A minibinder for an anti-sigma factor antagonist

We begin with an 80-residue minibinder resting against the anti-sigma factor antagonist of Desulfatirhabdium butyrativorans. Every structure and binding effect here is computed, not measured.

Target: MDILTETAAERTIGRLKGRMDTLTTKTFDQWFANQMEQSRTRLILDMSELVYISSSGLRSLLAAAKQIKAAGGTLVLCGLTGVVRQVFQLSGFFTIFQVVDDLDKALQATG

Starting binder: DVLSESEVKIIISKMRQAEEKVKKKVDPDDKKAKKKLKKFEKALKKLEKNDGKDDDEFWDLLDDVLDALVELIEFLEENQ

Backbone model:
Amino acid sequence: MDILTETAAERTIGRLKGRMDTLTTKTFDQWFANQMEQSRTRLILDMSELVYISSSGLRSLLAAAKQIKAAGGTLVLCGLTGVVRQVFQLSGFFTIFQVVDDLDKALQATG
Amino acid sequence: DVLSESEVKIIISKMRQAEEKVKKKVDPDDKKAKKKLKKFEKALKKLEKNDGKDDDEFWDLLDDVLDALVELIEFLEENQ
């Protein structure tokens, strides 16, 4: 799993690539801890190149969302597609996370 | 615990709704689809019994439920 970090107008974008499962979720946890260490609390996760997510990945995303909310920030997910989008629809996580269609909408939601 | 009690209830409710929808798509004469449906239903019963009482176990059981459900849905889509 790879995460490409970009900054756009005081927002930090993490572009997730590959699989987010029990073996690779720590990559996200470390990335997120680094963002919090740098006081980056306006986060966008672009998931358009993420092809799989397990419950361990969902758990880490939810933990991150709650930590950001506690810090007075925002975490927005965007670009969900394929089986990842299906998992969110089936699990009800669209009602738990702030999810928008694409990066442009995510930039509006964090501005 | 990462999940709140209300979030646990949301997840369980959605899994029951998904079960209702996929059951309608399973041909009763398709033994492979029935086996996958049974696997999903068995996993969902375990998740409901836990009901968020043990957070680590709930997430492990949820993984089982989602894996079984996605596997069943993909099987049905490929064989329609």

The binder's opening loop and first helix lie against the target's L62, A63, K66, I96 and the stretch from L90 to F93. Its third helix runs from the target's S55 and R59 toward V83, V87 and L90. Each trial changes the parent sequence, meaning the best design so far.

Our first swap is I10Q, at a first-helix isoleucine that grazes the target's G92 and T95. Might this variant bind more poorly? Yes, poorer binding is expected. Glutamine brushes only T95, and its polar amide probably suits this edge less well.

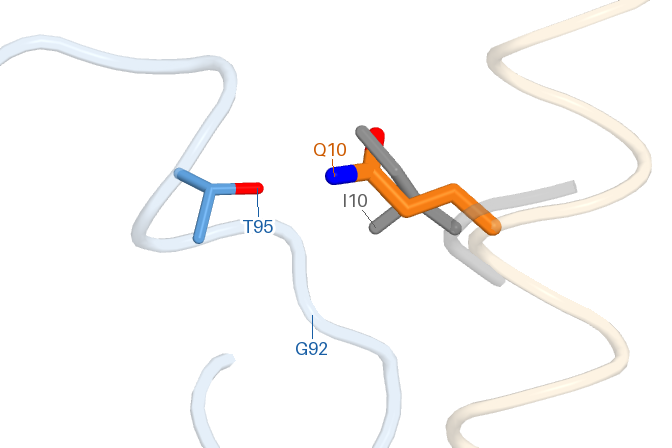
I10Q beside the target's G92 and T95, with the old side chain gray, the new one orange and target residues blue. Throughout, dashed lines are the polar contacts of just the one model drawn; the text counts only contacts that most of the models share.

Now take E7D with I11P, both in the first helix. E7 forms a salt bridge with the target's K66 and leans on I96, while I11 rests on F93. Does the variant hold on more tightly? Seemingly not; its predicted grip loosens greatly. The shorter aspartate loses the bridge, and the binder's V2 loses its hydrogen bond to K66. Proline still meets F93 but may distort the helix, so either swap could be responsible.

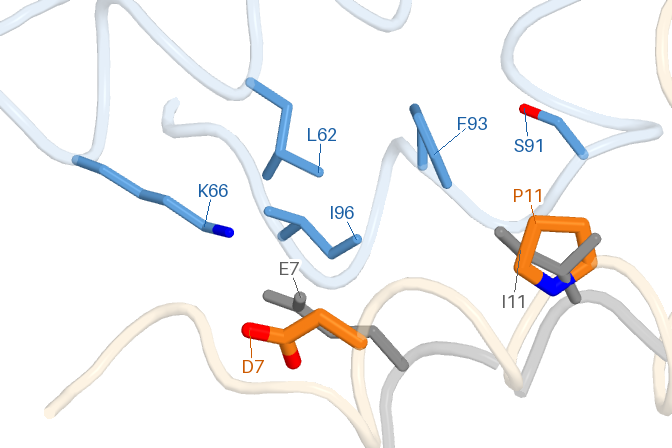
E7D and I11P with the target's L62, K66, F93 and I96.

V65T and E77K sit in the third helix, where V65 has no lasting target contact and E77 skims the target's Q86. Is this a stronger binder than the parent sequence, or a weaker one? A stronger one, by prediction, so both swaps carry forward. Their own contacts are unchanged. The binder's L66 gains the target's S91, but other contacts fade, including those with Y52 and V83, leaving the gain unexplained.

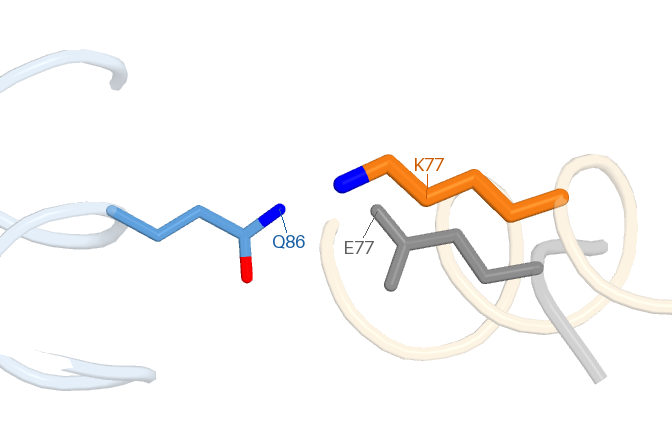
E77K near the target's Q86.

Next come V2G and V70L. In the opening loop, V2 lies against the target's R59, L62 and A63, its backbone hydrogen-bonded to K66. On the third helix, V70 brushes V83, Q86, V87 and L90. Is the pair harmful or helpful? Neither, the model suggests, and we keep the parent sequence. Glycine retains only the backbone bond, while leucine settles against Q86 and L90, perhaps balancing a loss with a gain.

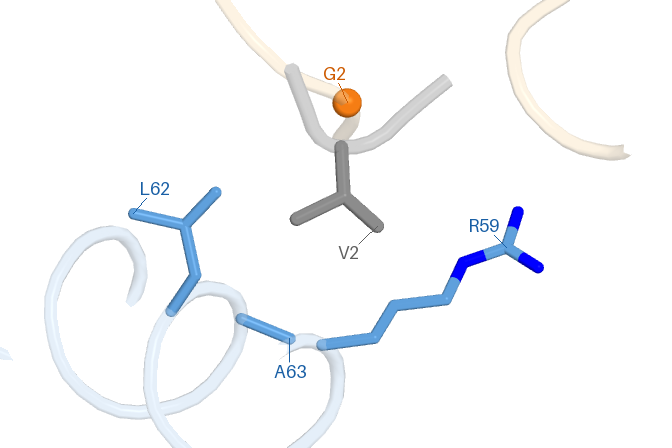
V2G with the target's R59, L62 and A63.

Consider V2T, D56L and L66H together. Besides that loop valine, they replace third-helix residues: D56, salt-bridged to the target's R59, and L66, against S91. Should we count this as a gain of binding? No, a large loss is predicted. Threonine gives up the target's L62 and A63, and leucine touches R59 without pairing with its charge. Histidine reaches V87 and hydrogen-bonds to S91, but we cannot separate the effects.

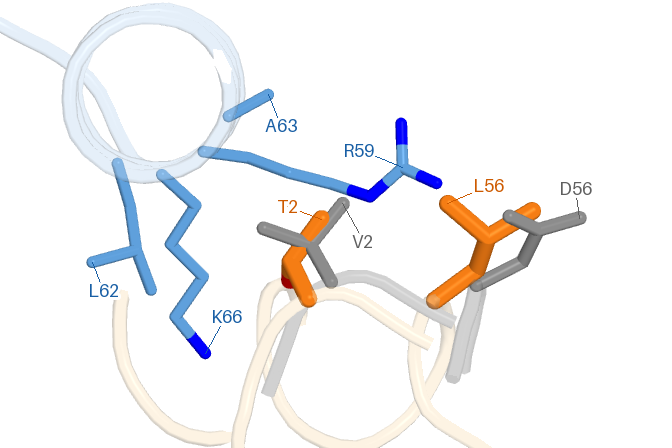
V2T and D56L with the target's R59, L62, A63 and K66.

K9N and I11V alter the first helix, where K9 makes no steady contact and I11 meets the target's F93. Would dropping this variant mean missing a better binder? No, it should bind about the same, and the parent sequence stays. Asparagine also stays off the target, and valine still meets F93, so a smaller branched hydrophobe seems sufficient.

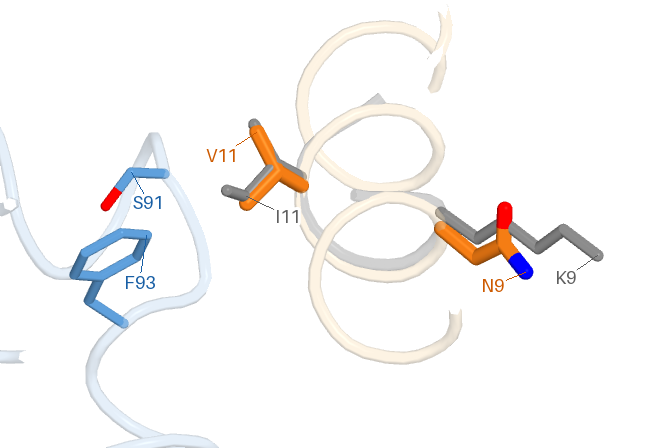
I11V and K9N with the target's S91 and F93.

E7Y replaces the glutamate that touches the target's K66 and I96. Might binding be poorer? Yes, much poorer binding is expected. Tyrosine lies against the target's L62 and I96, but the salt bridge vanishes and the binder's L3 leaves L62. As with E7D, the loss suggests that K66 favors an acid long enough to reach it.

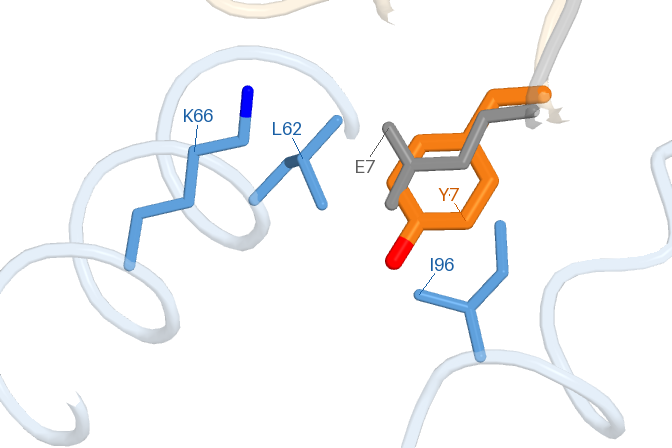
E7Y among the target's L62, K66 and I96.

Now combine V2F, at the loop valine, with W59H. The third helix's W59 spreads across the target's S55, L58, R59, L62 and F93, with a backbone hydrogen bond to S55. Does this variant hold on more tightly? Seemingly not; it fares far worse in the prediction, which finds no trustworthy placement. Histidine may cover too little of the hydrophobic patch, or phenylalanine may crowd the loop.

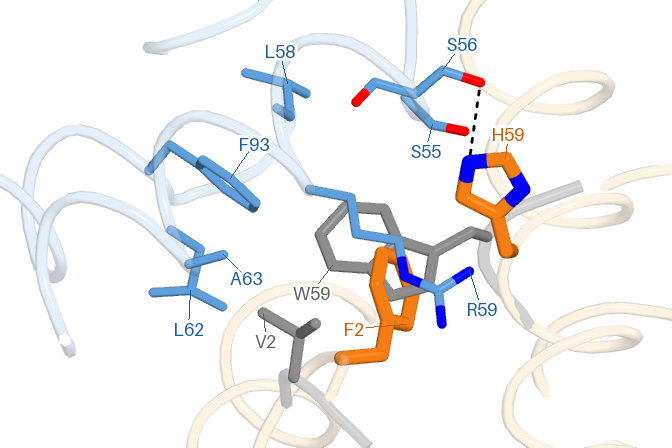
W59H and V2F with the target's S55, L58, R59, L62, A63 and F93.

L3M and S4V change the opening loop, where L3 rests on the target's L62 and S4 grazes K66. Stronger than the parent sequence, or weaker? Weaker, as modelled. The new residues keep those contacts and the binder's E7 gains L62, but V2 slips off R59 and A63, suggesting a less favorable seating of the loop.

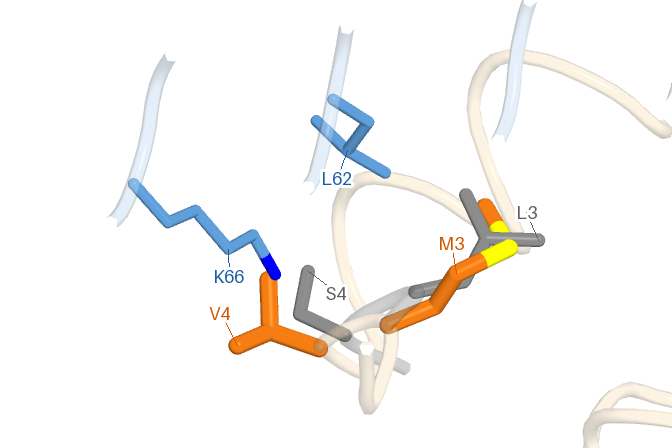
L3M and S4V beside the target's L62 and K66.

Take V2G alone, removing the side chain that meets the target's R59, L62 and A63. Harmful or helpful? Harmful, according to the prediction. Only the backbone bond to K66 survives, so valine's packing appears to matter. This also suggests that V70L compensated in the earlier trial.

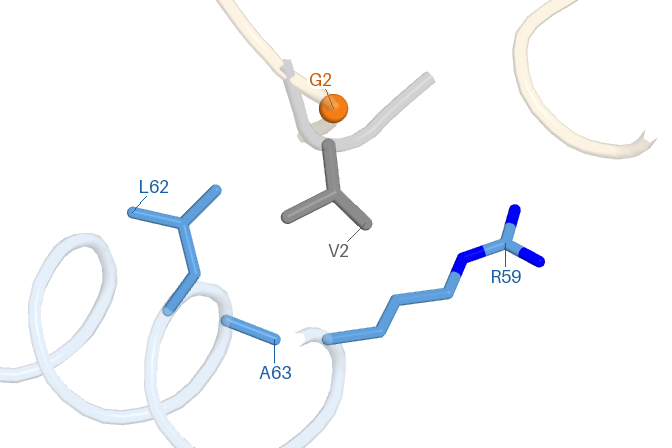
V2G near the target's R59, L62 and A63.

Next are D1S, M15L and D55E. D1, at the binder's tip, has no steady contact; the first helix's M15 lies on the target's L90; and the third helix's D55 is salt-bridged to R59. Is this a gain of binding? Yes, a predicted gain, and all three enter the parent sequence. Serine stays off the target, while leucine and glutamate only brush L90 and R59, respectively. These lighter contacts do not explain the result, and no single swap can take the credit.

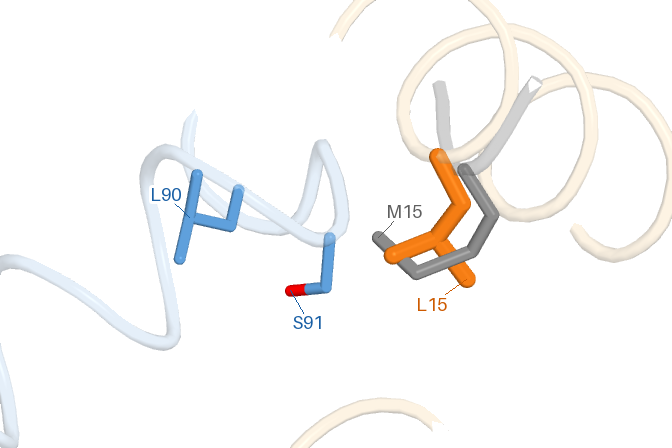
M15L beside the target's L90 and S91.

L3N replaces the loop leucine resting on the target's L62. Would we miss a better binder by dropping it? No, predicted binding declines. Asparagine merely grazes K66, and although the binder's E55 gains a salt bridge to R59, that apparently cannot repay the lost hydrophobic contact.

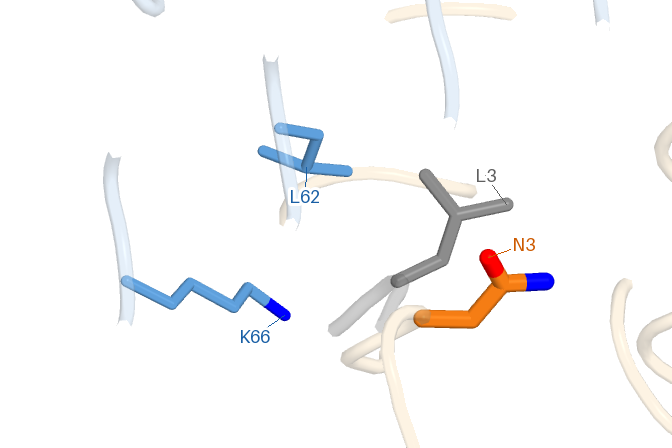
L3N with the target's L62 and K66.

L15D changes a first-helix leucine that lightly touches the target's L90. Might this variant bind more poorly? Yes, far poorer binding is expected. Aspartate touches L90 just as lightly, so contacts alone say little. A charge beside that leucine is probably costly to strip of water, and it may also unsettle the binder's fold.

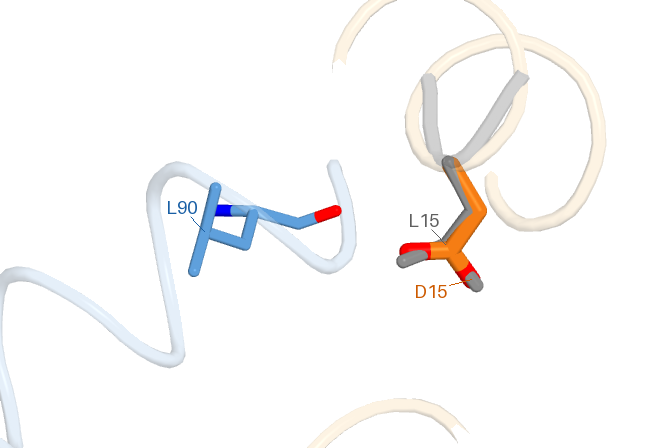
L15D next to the target's L90.

Now try V2I, L3N and W59Y. V2 meets the target's L62, A63 and K66, L3 meets L62, and W59 spans the patch from S55 to F93. Does the variant hold on more tightly? Seemingly not; the modelled grip is far looser. Isoleucine makes no steady contact, asparagine skims K66, and tyrosine keeps S55 and R59 but loses L58, L62 and F93. L3N alone cost less, so the other swaps probably add damage.

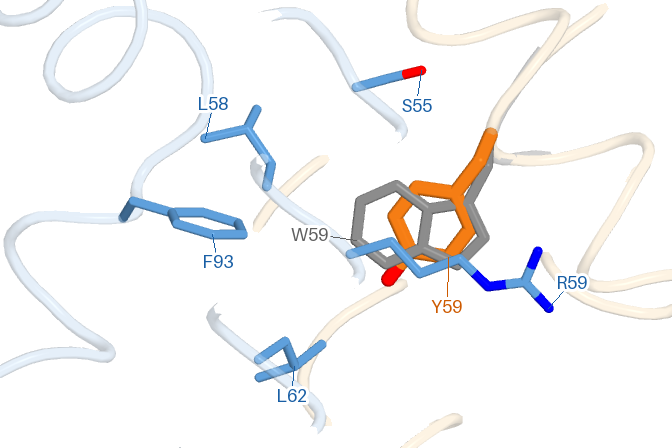
W59Y with the target's S55, L58, R59, L62 and F93.

L69V shortens a third-helix residue lying on the target's L90. Stronger or weaker? Stronger, by prediction, and it joins the parent sequence. Valine only brushes L90, but the binder's L15 now settles on it, and the binder's L62 meets the target's S55. The smaller side chain may let both helices seat more closely.

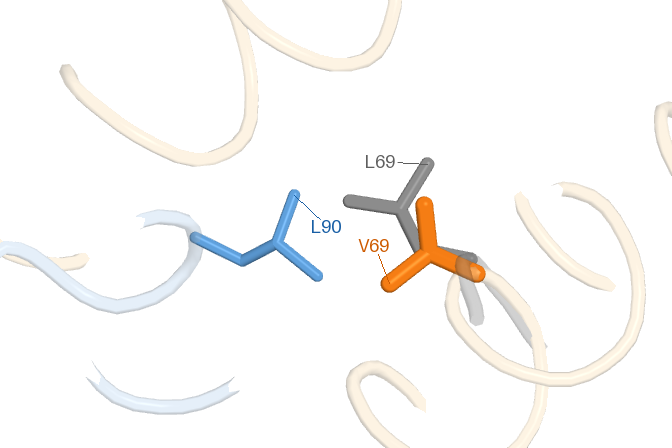
L69V beside the target's L90.

Consider I10F with L62N. The binder's I10 now rests on the target's G92, and its L62, in the third helix, on S55. Harmful or helpful? Very harmful, the model indicates. Phenylalanine extends to T95 and I96, and asparagine hydrogen-bonds to S55. Yet the binder's E7 loses its hydrophobic contacts and W59 its backbone bond, so the new residues may displace useful neighbors.

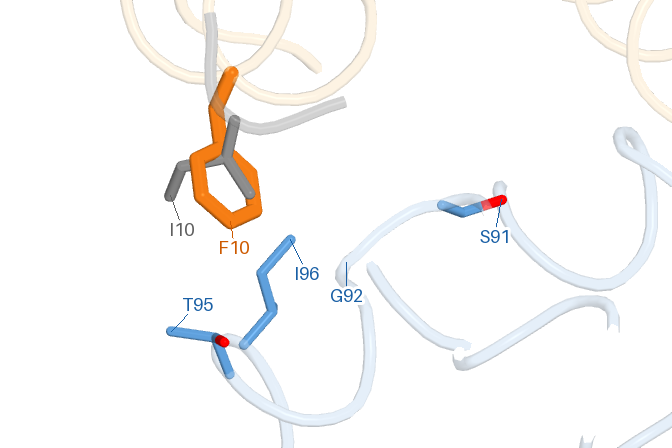
I10F with the target's S91, G92, T95 and I96.

K14A and D63N replace a first-helix lysine lying on the target's S91 and G92 and a third-helix aspartate hydrogen-bonded to S55. Is this a gain of binding? No, the predicted effect is neutral, so the parent sequence stands. Alanine keeps S91, the binder's I10 gains I96, and asparagine preserves the bonds to S55, which seem not to need a charge.

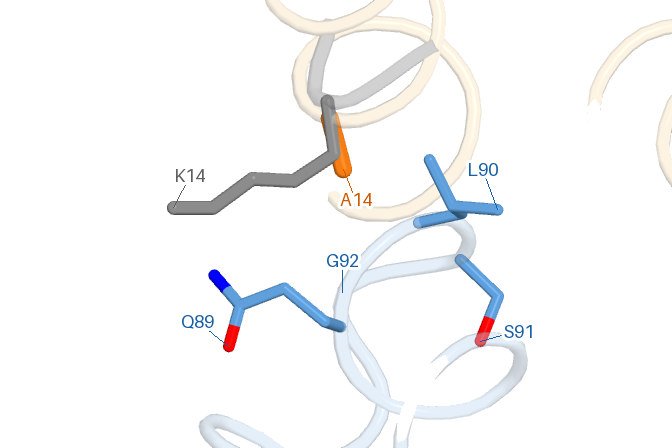
K14A with the target's Q89, L90, S91 and G92.

The best design therefore carries D1S, M15L, D55E, V65T, L69V and E77K. It is predicted to bind far better than the start, with a confidently modelled interface.

Final binder: SVLSESEVKIIISKLRQAEEKVKKKVDPDDKKAKKKLKKFEKALKKLEKNDGKDEDEFWDLLDDTLDAVVELIEFLKENQ

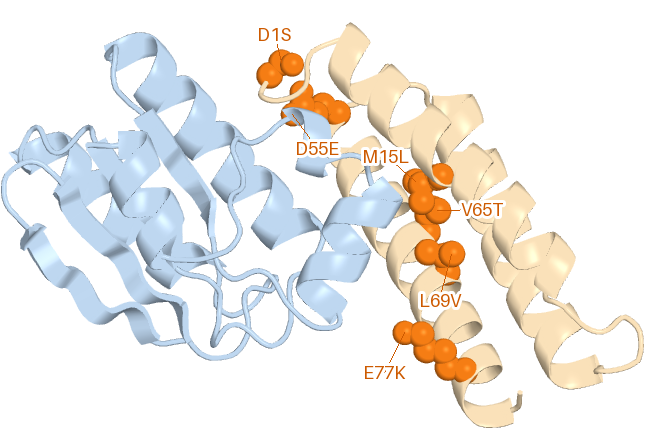
The final complex, with the target pale blue, the binder pale orange and side chains that differ from the start as orange spheres.

So what does this target want? The predictions favor valine and leucine at binder positions 2 and 3, against the target's L62, and glutamate at 7, reaching K66. Along the target's L90 to F93, they favor modest hydrophobes at binder positions 10, 11 and 15, with valine at 69. They also support tryptophan at 59 across the target's L58, L62 and F93, an acid at 56 facing R59, and a hydrogen-bonding side chain at 63 for S55, although these were changed only alongside other swaps.

The predictions argue against a charge at binder position 15, polar residues at 3 or 10, and losing either the side chain at 2 or the salt bridge at 7. Proline in the first helix and smaller rings at 59 are suspect too. Extra contacts alone are a poor guide, since the favored swaps often touch the target less than the residues they replace.